# A nanobody against a Leptospira RHS repeat protein

Our starting design is a nanobody that lays all three of its binding loops, the CDRs, against an RHS repeat domain-containing protein from Leptospira santarosai, possibly just one domain of it. Every structure and effect you will meet is computed rather than measured.

Here is the target: VNTNGILPGYCNKDIVENINYNEFGQTATVTLGNGIATYYSYDVKGRMIRLNSSGDVNGNTKVLQDAVYSFNPNNNITNISNTTT

And here is the starting binder: EVQLVESGGGLVRAGGSLRLSCAASLRTPGILLPIFGWFRQDPGKEREFVAAIEMLVGLTSYPDSVKGRFTISKDNARNAVYLQMNNLKPEDTAVYYCAVVVLGLLPLSLSTYWGQGTQVTVSS

Predicted starting complex, target first:
């Protein structure tokens, strides 16, 4: 059974609630139906250099991921610094 | 990328209980596992939704057929969920599958990964 990334018919909540894009058409924020928000940062070459996912649990912010990416001149990732809880 | 390991199935008499486990193996940044679910399938039929849990705060969902008898729970540290099945009936006999919604963040994508399935048989 293929759910197309969403559990069919039995879980009525949209998993991805909203997507905002920056002026270059790149994803800037993604908000999930459960309240997790992901923020993307880009360098001048359009490469994603930071990704932060956080959610609220009983009024407290929980950082789920805070990843920082470094690139070489050939656009290959050379380092990922990630903090998860 | 994501692999699911299911366990806990077996043969039980009507009225009995079983506890299913499902653990995801994942260490890659840029992926979230926001929802786990359990489904079941009789031979020749469509898969039927059994339970789901949202992994941030733990909100759960069940169809009427199992509500009050089955409970899904989570362990975020292990990327695992459990299905406690009580007061089992012969009609609960099926192969039970764990499923996880995989949200890729680089680039944005949604998919569902399925476990191998574990047999649950309830004898009268």
């Amino acid at each position: 059974v293929n759910t197309n990334g969403i559990l069919p018919g039995y879980c009525n909540k949209d998993i991805v609630e909203n997507i905002n894009y920056n002026e270059f058409g790149q994803t800037a924020t993604v908000t999930l139906g459960n309240g997790i928000a992901t923020y993307y940062s880009y360098d001048v070459k359009g490469r994603m250099i930071r990704l932060n996912s956080s959610g609220d649990v009983n009024g407290n912010t929980k950082v789920l991921q805070d990843a920082v990416y470094s690139f070489n001149p050939n656009n290959n990732i050379t380092n990922i610094s990630n903090t998860t809880t | 990328e994501v692999q699911l390991v299911e366990s806990g199935g077996g043969l039980v008499r009507a009225g009995g209980s079983l506890r299913l486990s499902c653990a995801a193996s994942l260490r890659t940044p840029g992926i979230l596992l926001p929802i786990f679910g359990w489904f079941r399938q009789d031979p020749g039929k469509e898969r039927e939704f059994v339970a789901a849990i949202e992994m941030l705060v733990g909100l759960t969902s069940y169809p009427d057929s199992v509500k009050g008898r089955f409970t899904i729970s989570k362990d975020n540290a292990r990327n695992a969920v459990y299905l406690q099945m009580n007061n089992l009936k012969p009609e609960d006999t099926a192969v039970y599958y764990c499923a996880v919604v995989v949200l890729g963040l680089l680039p944005l994508s949604l998919s569902t990964y399925w476990g191998q399935g574990t047999q649950v048989t309830v004898s009268s």

We number sequentially along each chain, without an antibody scheme. CDR1 lies on the target's strands, with backbone hydrogen bonds to its Gln65. In CDR2, the binder's Glu54 hydrogen-bonds to target Asn34. CDR3 spreads leucines over a hydrophobic surface that includes target Ile19, Val30, Met48 and Leu51, while the framework's Phe39 meets target Leu7 and Pro8.

Each design is built from, and compared with, the best so far, which we call the parent. The edited residues are always the binder's.

## CDR3's flank and the neighbouring loops

We begin with aspartate in place of Gly30, tyrosine in place of Ser111 and isoleucine in place of Thr112. Gly30 makes a backbone hydrogen bond to target Gln65, Ser111 has no steady partner, and Thr112 grazes target Thr3 and Gly5. Under this variant, interaction with the target is predicted to be strongly disfavoured. No reliable pose emerges. Glycine may allow a backbone shape that aspartate resists, but we cannot separate the three edits.

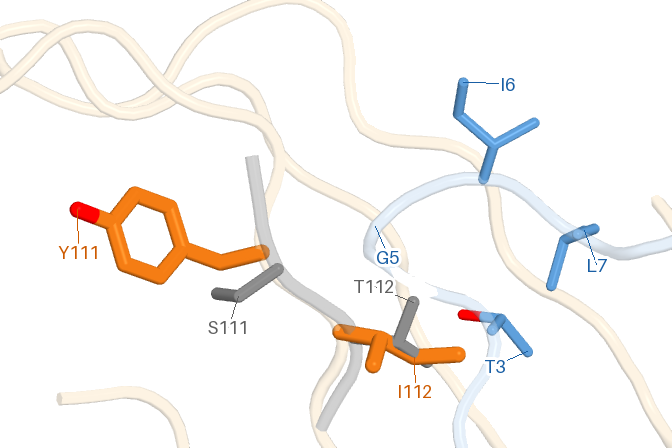
Ile112 and Tyr111, overlaid on the parent's pose near target Thr3, Gly5 and Ile6, with old side chains gray, new ones orange and target residues blue. Dashes in these pictures mark polar contacts in a single prediction; only those that persist from model to model count as bonds in the text.

Next come serine in place of Leu56, phenylalanine in place of Leu110 and aspartate in place of Thr112. Leu56 rests on target Ile36, Gly55, Val57 and Leu64, Leu110 rests on Ile15, and Thr112 makes only its glancing contact. When these edits are applied, modelled contact should weaken sharply. The binder finds no definite placement, perhaps because polar groups now face hydrophobic surface.

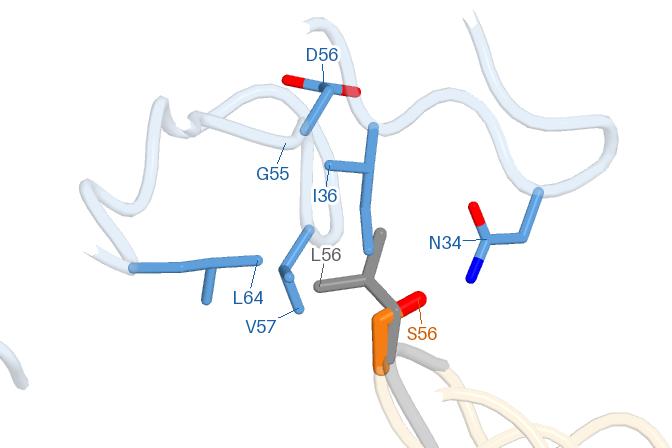
Serine in place of Leu56, overlaid on the parent's pose beside target Ile36, Val57 and Leu64.

Now take isoleucine in place of Ser111, a residue with no steady contact. This sequence is predicted to bind more loosely. The isoleucine finds no partner either, yet the binder sits differently. The contacts don't explain why.

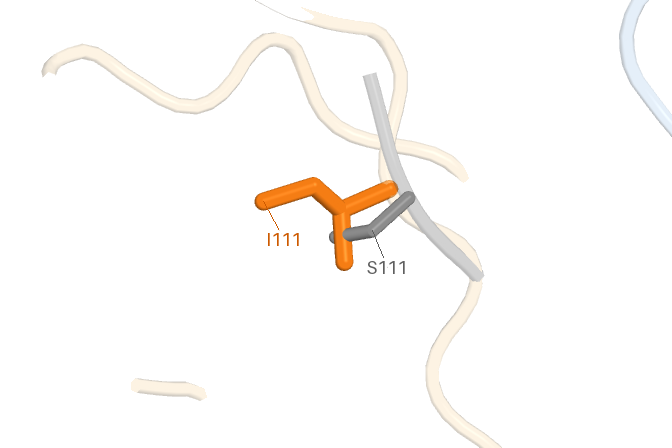
Isoleucine in place of Ser111, with the parent laid onto the new pose and no target residue near enough to draw.

## The loops over the target's strands

Consider phenylalanine in place of Pro29, which lies against target Ile80 and Asn82. Under this variant, the predicted interaction is favoured, and we have a new parent. The ring reaches target Gln65, Ala67, Asn82 and Thr84. Farther away, binder Pro34, Phe49 and Ala52 pick up target Leu32, Gly9 and Tyr10 respectively, although the binder's own Leu32 leaves Gln65. A larger hydrophobic group probably covers this strand surface better, and removing proline may also free the backbone.

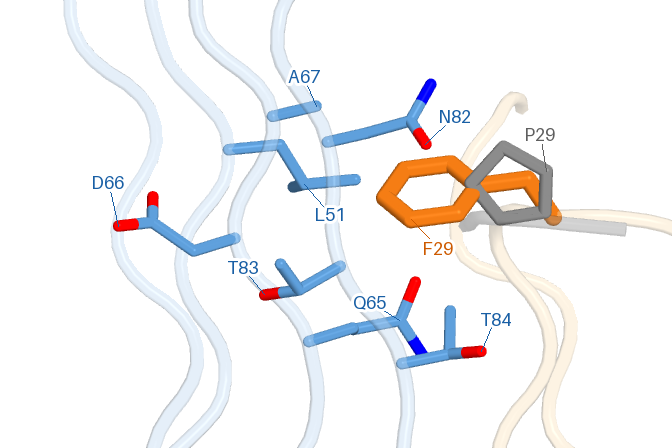
Phenylalanine in place of Pro29, among target Gln65, Ala67, Asn82 and Thr84.

Over in CDR3, we put phenylalanine in place of Leu105, which touches target Thr38 and Leu51 and hydrogen-bonds through the backbone to Tyr40. With this edit, modelled contact should weaken greatly. There is no trustworthy pose to inspect. Plausibly, a rigid ring cannot fit while the backbone stays close enough for that bond.

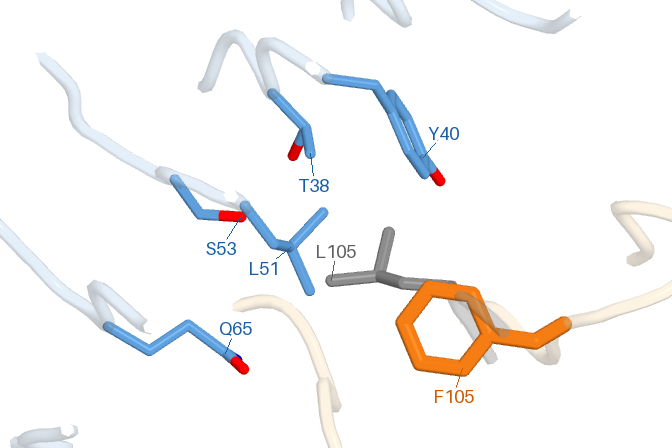
Phenylalanine in place of Leu105, overlaid on the parent's pose by target Thr38, Tyr40 and Leu51.

The next design has alanine in place of Ile31, phenylalanine in place of Ile35 and lysine in place of Leu59. Ile31 makes a backbone hydrogen bond to target Gln65, Ile35 sits against Leu7, Tyr10 and Ile15, and Leu59 has no lasting contact. This sequence is expected to bind less tightly. Ala31 loses the bond, Phe35 trades Leu7 for Asn34, and Lys59 stays unengaged. Binder Leu110 gains target Ile15, but binder Leu32 leaves Ser53, suggesting that CDR1 has loosened.

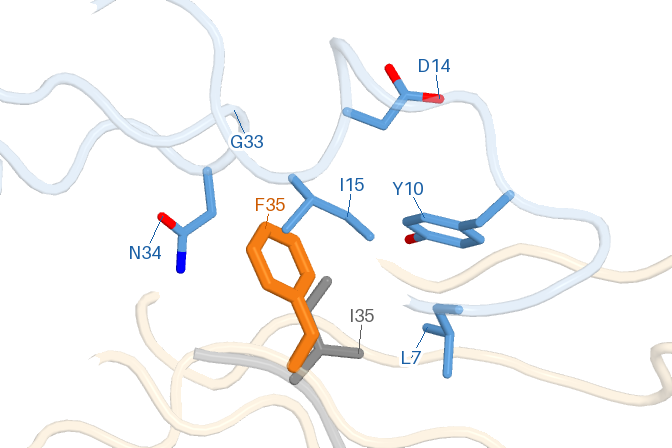
Phenylalanine in place of Ile35, near target Leu7, Tyr10, Ile15 and Asn34.

We turn to isoleucine in place of Leu32, arginine in place of Leu56 and valine in place of Leu59. Binder Leu32 touches target Ser53, Leu56 covers Asn34 through Ile36 along with Gly55 and Val57, and Leu59 is free. Under this variant, computed interaction is heavily disfavoured. The pose becomes uncertain. A long, charged arginine on that largely nonpolar patch is one suspect.

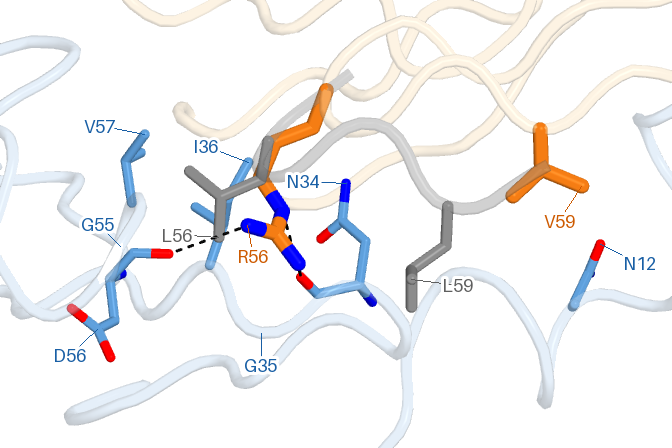
Arginine in place of Leu56 and valine in place of Leu59, with target Asn34, Ile36 and Val57.

Then we have asparagine in place of Phe29, phenylalanine in place of Leu56 and aspartate in place of Ser111. The first two hold the patches just described, and Ser111 now brushes target Ile6. When these edits are applied, predicted contact should fall away steeply. No dependable arrangement appears. Lost hydrophobic cover at 29, crowding at 56 or the new charge could each contribute.

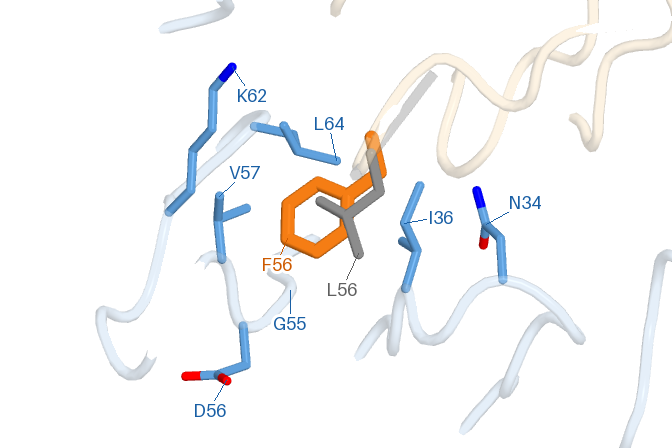
Phenylalanine in place of Leu56, overlaid on the parent's pose near target Ile36, Val57 and Leu64.

## The hydrophobic patches and the Gln65 strand

Now consider alanine in place of Leu56, valine in place of Leu106 and isoleucine in place of Leu108. Leu56 spans the patch around target Ile36, Leu106 meets Met48 and Leu51, and Leu108 meets Ile19 and Val30. This sequence is predicted to bind more tightly, and it becomes the parent.

Val106 and Ile108 keep the same partners. Ala56 retains target Asn34 and Ile36 and adds a backbone-to-backbone hydrogen bond with Asn58. In the framework, Lys74 also bonds to target Asn58, and Asn76 settles on Val57. Binder Phe29 gains target Ile80, while Pro34 and Leu110 let go of target Leu32 and Ile6. The small alanine may let the binder approach more closely, though no edit here can claim the credit alone.

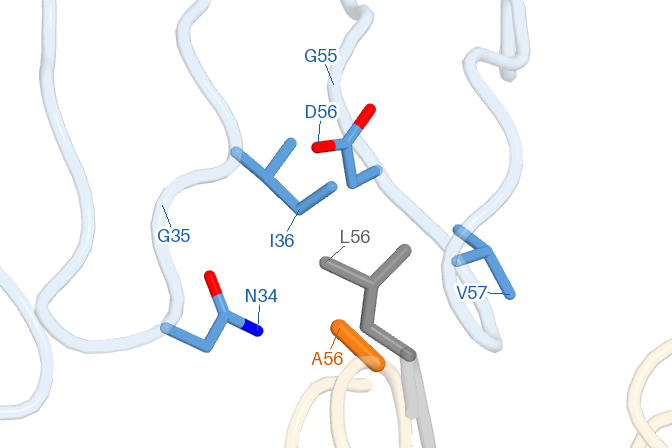
Alanine in place of Leu56, beside target Asn34, Ile36 and Val57.

From this parent, we try valine in place of Leu32, arginine in place of Leu105 and tyrosine in place of Ser111. Binder Leu32 touches target Ser53, Leu105 touches Thr38 and bonds to Tyr40, and Ser111 skims Ile6. Under this variant, modelled interaction is strongly disfavoured. We get no credible pose. Shortening one leucine and putting a charge where another sat may undermine the packing on the strands.

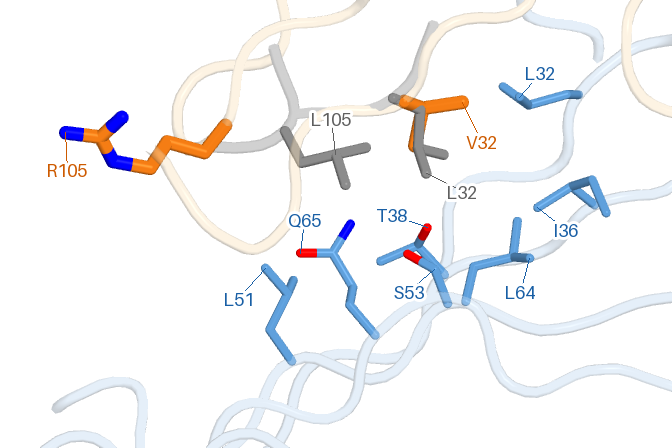
Valine in place of Leu32 and arginine in place of Leu105, overlaid on the parent's pose near target Thr38, Leu51 and Ser53.

Next are leucine in place of Phe29, isoleucine in place of Gly30 and tyrosine in place of Leu110. Phe29 contacts target Ile80 and Asn82, Gly30 bonds to Gln65, and Leu110 lies on Ile15. With these edits, predicted contact should weaken greatly. Leu29 keeps Asn82 and takes over a backbone bond to Gln65, which Ile30 only grazes. Tyr110 spreads over target Ile6, Ile15 and Val16, bonding to Val16's backbone. But the binder's bonds to Asn58 and its contact from Asn76 to Val57 disappear, so local gains may come at the cost of the overall seating.

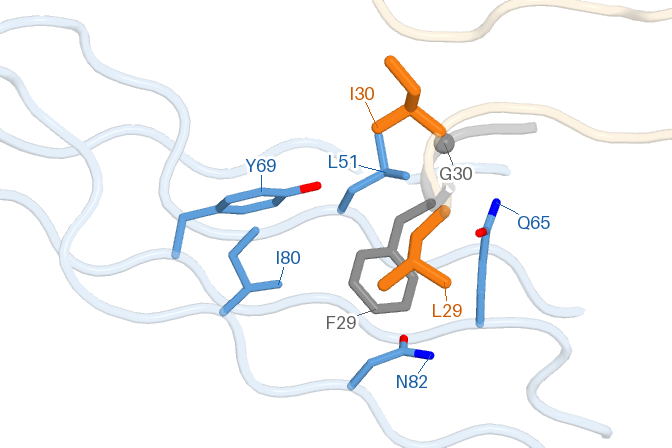
Leucine in place of Phe29 and isoleucine in place of Gly30, near target Gln65, Ile80 and Asn82.

Now we make a single edit, isoleucine in place of Phe29, whose ring rests on target Ile80 and Asn82. This sequence is expected to bind more tightly, so Ile29 carries forward. It keeps only Asn82, and binder Leu110 loses target Ile15. The contacts don't account for the gain, but evidently an aromatic ring is not required here.

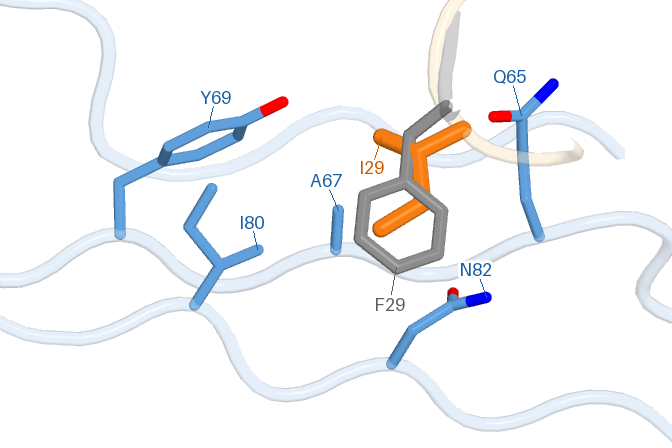
Isoleucine in place of Phe29, with target Gln65, Ile80 and Asn82.

Staying in CDR1, take leucine in place of Thr28, glutamine in place of Gly30 and tyrosine in place of Ile31. Thr28 lightly touches target Gln65 and Asn82, and the other two make the backbone bonds to Gln65. Under this variant, computed interaction is heavily disfavoured. The binder has no convincing placement. The extra bulk may keep the loop from lying along that strand.

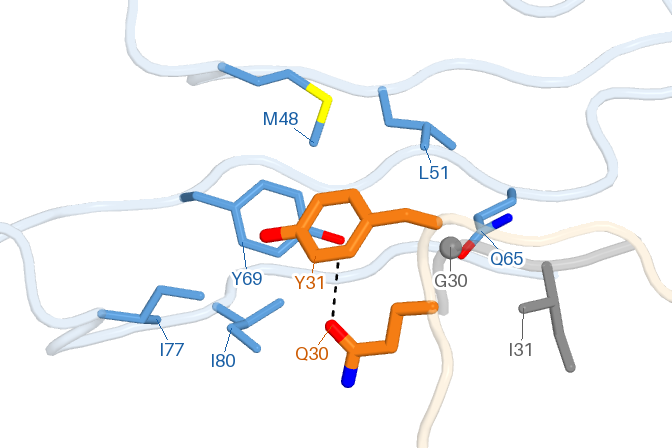
Glutamine in place of Gly30 and tyrosine in place of Ile31, near target Leu51, Gln65 and Tyr69.

## Around the target's Leu32, Asn34 and Ile36

Here we put alanine in place of Glu54, which lies against target Asn34 and hydrogen-bonds to it. When this edit is applied, modelled contact should weaken sharply. Ala54 touches target Tyr10 instead. Binder Ala56 loses Asn34, Ala52 loses Tyr10, and Phe49 slides from Gly9 to Pro8. The glutamate's bond probably helps position the whole loop.

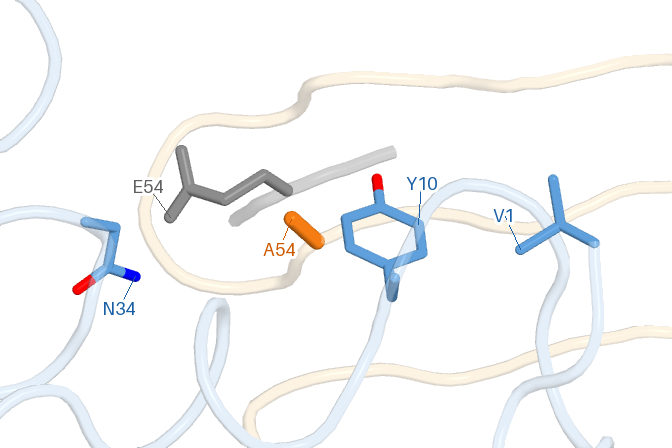
Alanine in place of Glu54, near target Tyr10 and Asn34.

What about phenylalanine in place of Glu54, the same partner of target Asn34? This sequence is predicted to bind far more loosely. The ring lies on target Leu7 and Tyr10, while binder Ile35 loses Tyr10 and Phe39 shifts from Leu7 and Pro8 to Ile6. Small and large nonpolar replacements both fare badly, which points to the hydrogen bond rather than size.

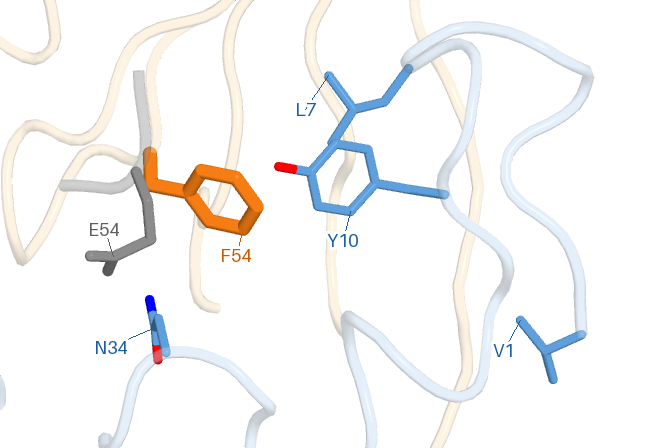
Phenylalanine in place of Glu54, among target Leu7, Tyr10 and Asn34.

In CDR3, we try tyrosine in place of Leu103, which nestles against target Val16 and Leu32. Under this variant, the predicted interaction is strongly disfavoured. No clear pose results. This aliphatic site probably cannot accommodate a broad ring with a polar tip.

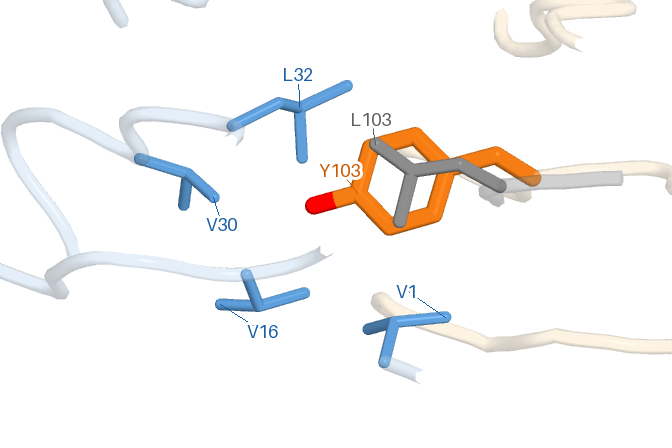
Tyrosine in place of Leu103, overlaid on the parent's pose by target Val16, Val30 and Leu32.

Then come phenylalanine in place of Leu32, proline in place of Val57 and phenylalanine in place of Leu59. Binder Leu32 contacts target Ser53 and Leu64, Val57 grazes Asn34, and Leu59 has no steady partner. With these edits, computed contact should weaken greatly. Phe32 moves to target Leu32 and Ile36, while Pro57 and Phe59 add nothing new. Binder Ile31 loses its bond to Gln65 and Glu54 loses Asn34, which likely outweighs Leu110 regaining Ile15.

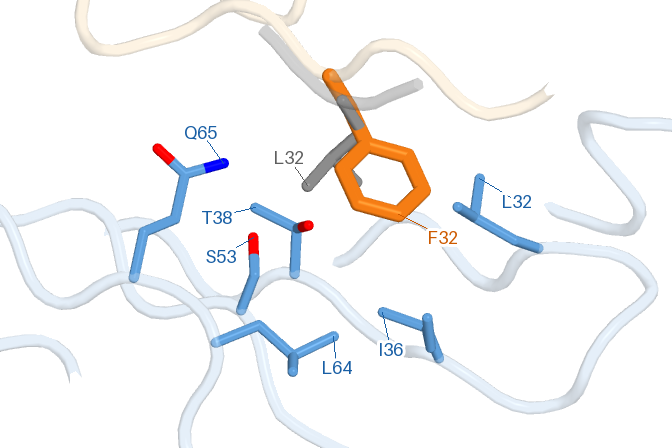
Phenylalanine in place of the binder's Leu32, among target Leu32, Ile36, Ser53 and Leu64.

We also have phenylalanine in place of Ala56, which touches target Asn34 and Ile36 and bonds to the backbone of Asn58. This sequence is expected to bind more loosely. The ring extends to target Gly55, Val57, Lys62 and Leu64, but the backbone bond goes, as do the bonds from binder Lys74 and Asn76 to Asn58. Bulk here seems to hold those polar partners apart.

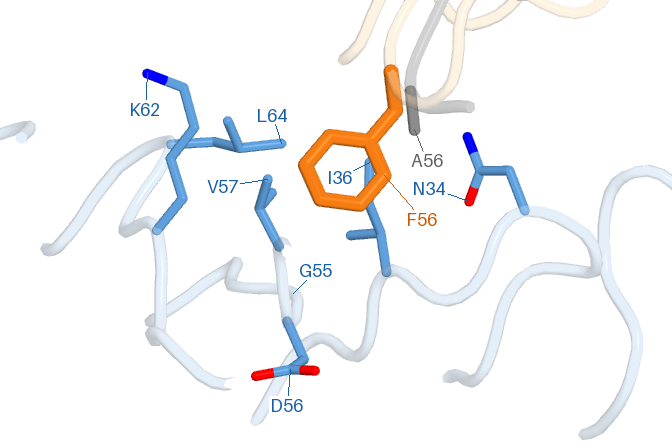
Phenylalanine in place of Ala56, with target Ile36, Val57, Lys62 and Leu64.

## What this target wants

The best design carries Ile29, Ala56, Val106 and Ile108. It has a confidently modelled interface and is predicted to bind far better than the start.

Its sequence is: EVQLVESGGGLVRAGGSLRLSCAASLRTIGILLPIFGWFRQDPGKEREFVAAIEMAVGLTSYPDSVKGRFTISKDNARNAVYLQMNNLKPEDTAVYYCAVVVLGLVPISLSTYWGQGTQVTVSS

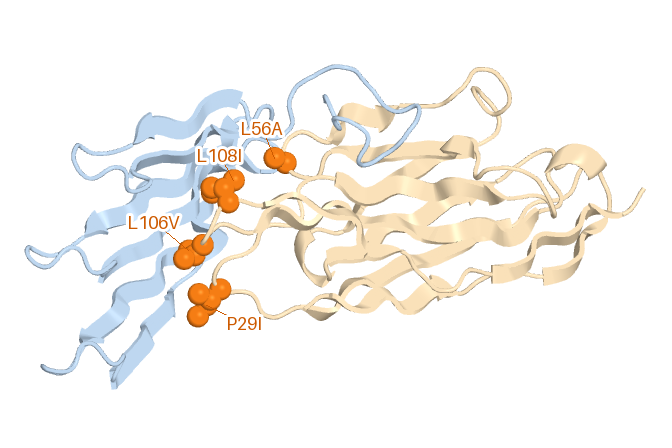
The final complex, with the target pale blue, the binder pale orange and side chains that differ from the start as orange spheres.

The predictions favour aliphatic packing held in position by hydrogen bonds. In CDR1, they prefer isoleucine at 29, against target Asn82, and support keeping Gly30 and Ile31 for their backbone bonds to Gln65, with leucine at 32. In CDR2, they favour Glu54 facing target Asn34, and alanine at 56, which appears to leave room for the backbone and framework to bond with Asn58.

In CDR3, they favour leucines at 103 and 105, and accept valine at 106 and isoleucine at 108 on the target's hydrophobic strands. Binder Ile35, Phe39, Phe49 and Val101 cover the target's loop from Ile6 to Ile15, though none was edited alone.

The clearest things to avoid are aromatic rings at 56, 103 and 105, nonpolar replacements for Glu54, and isoleucine at 111. Charges on the hydrophobic patches and side chains at 30 also look unfavourable, but were tried only alongside other edits. Above all, the predictions favour preserving the bonds to target Asn34, Asn58 and Gln65 over covering more surface.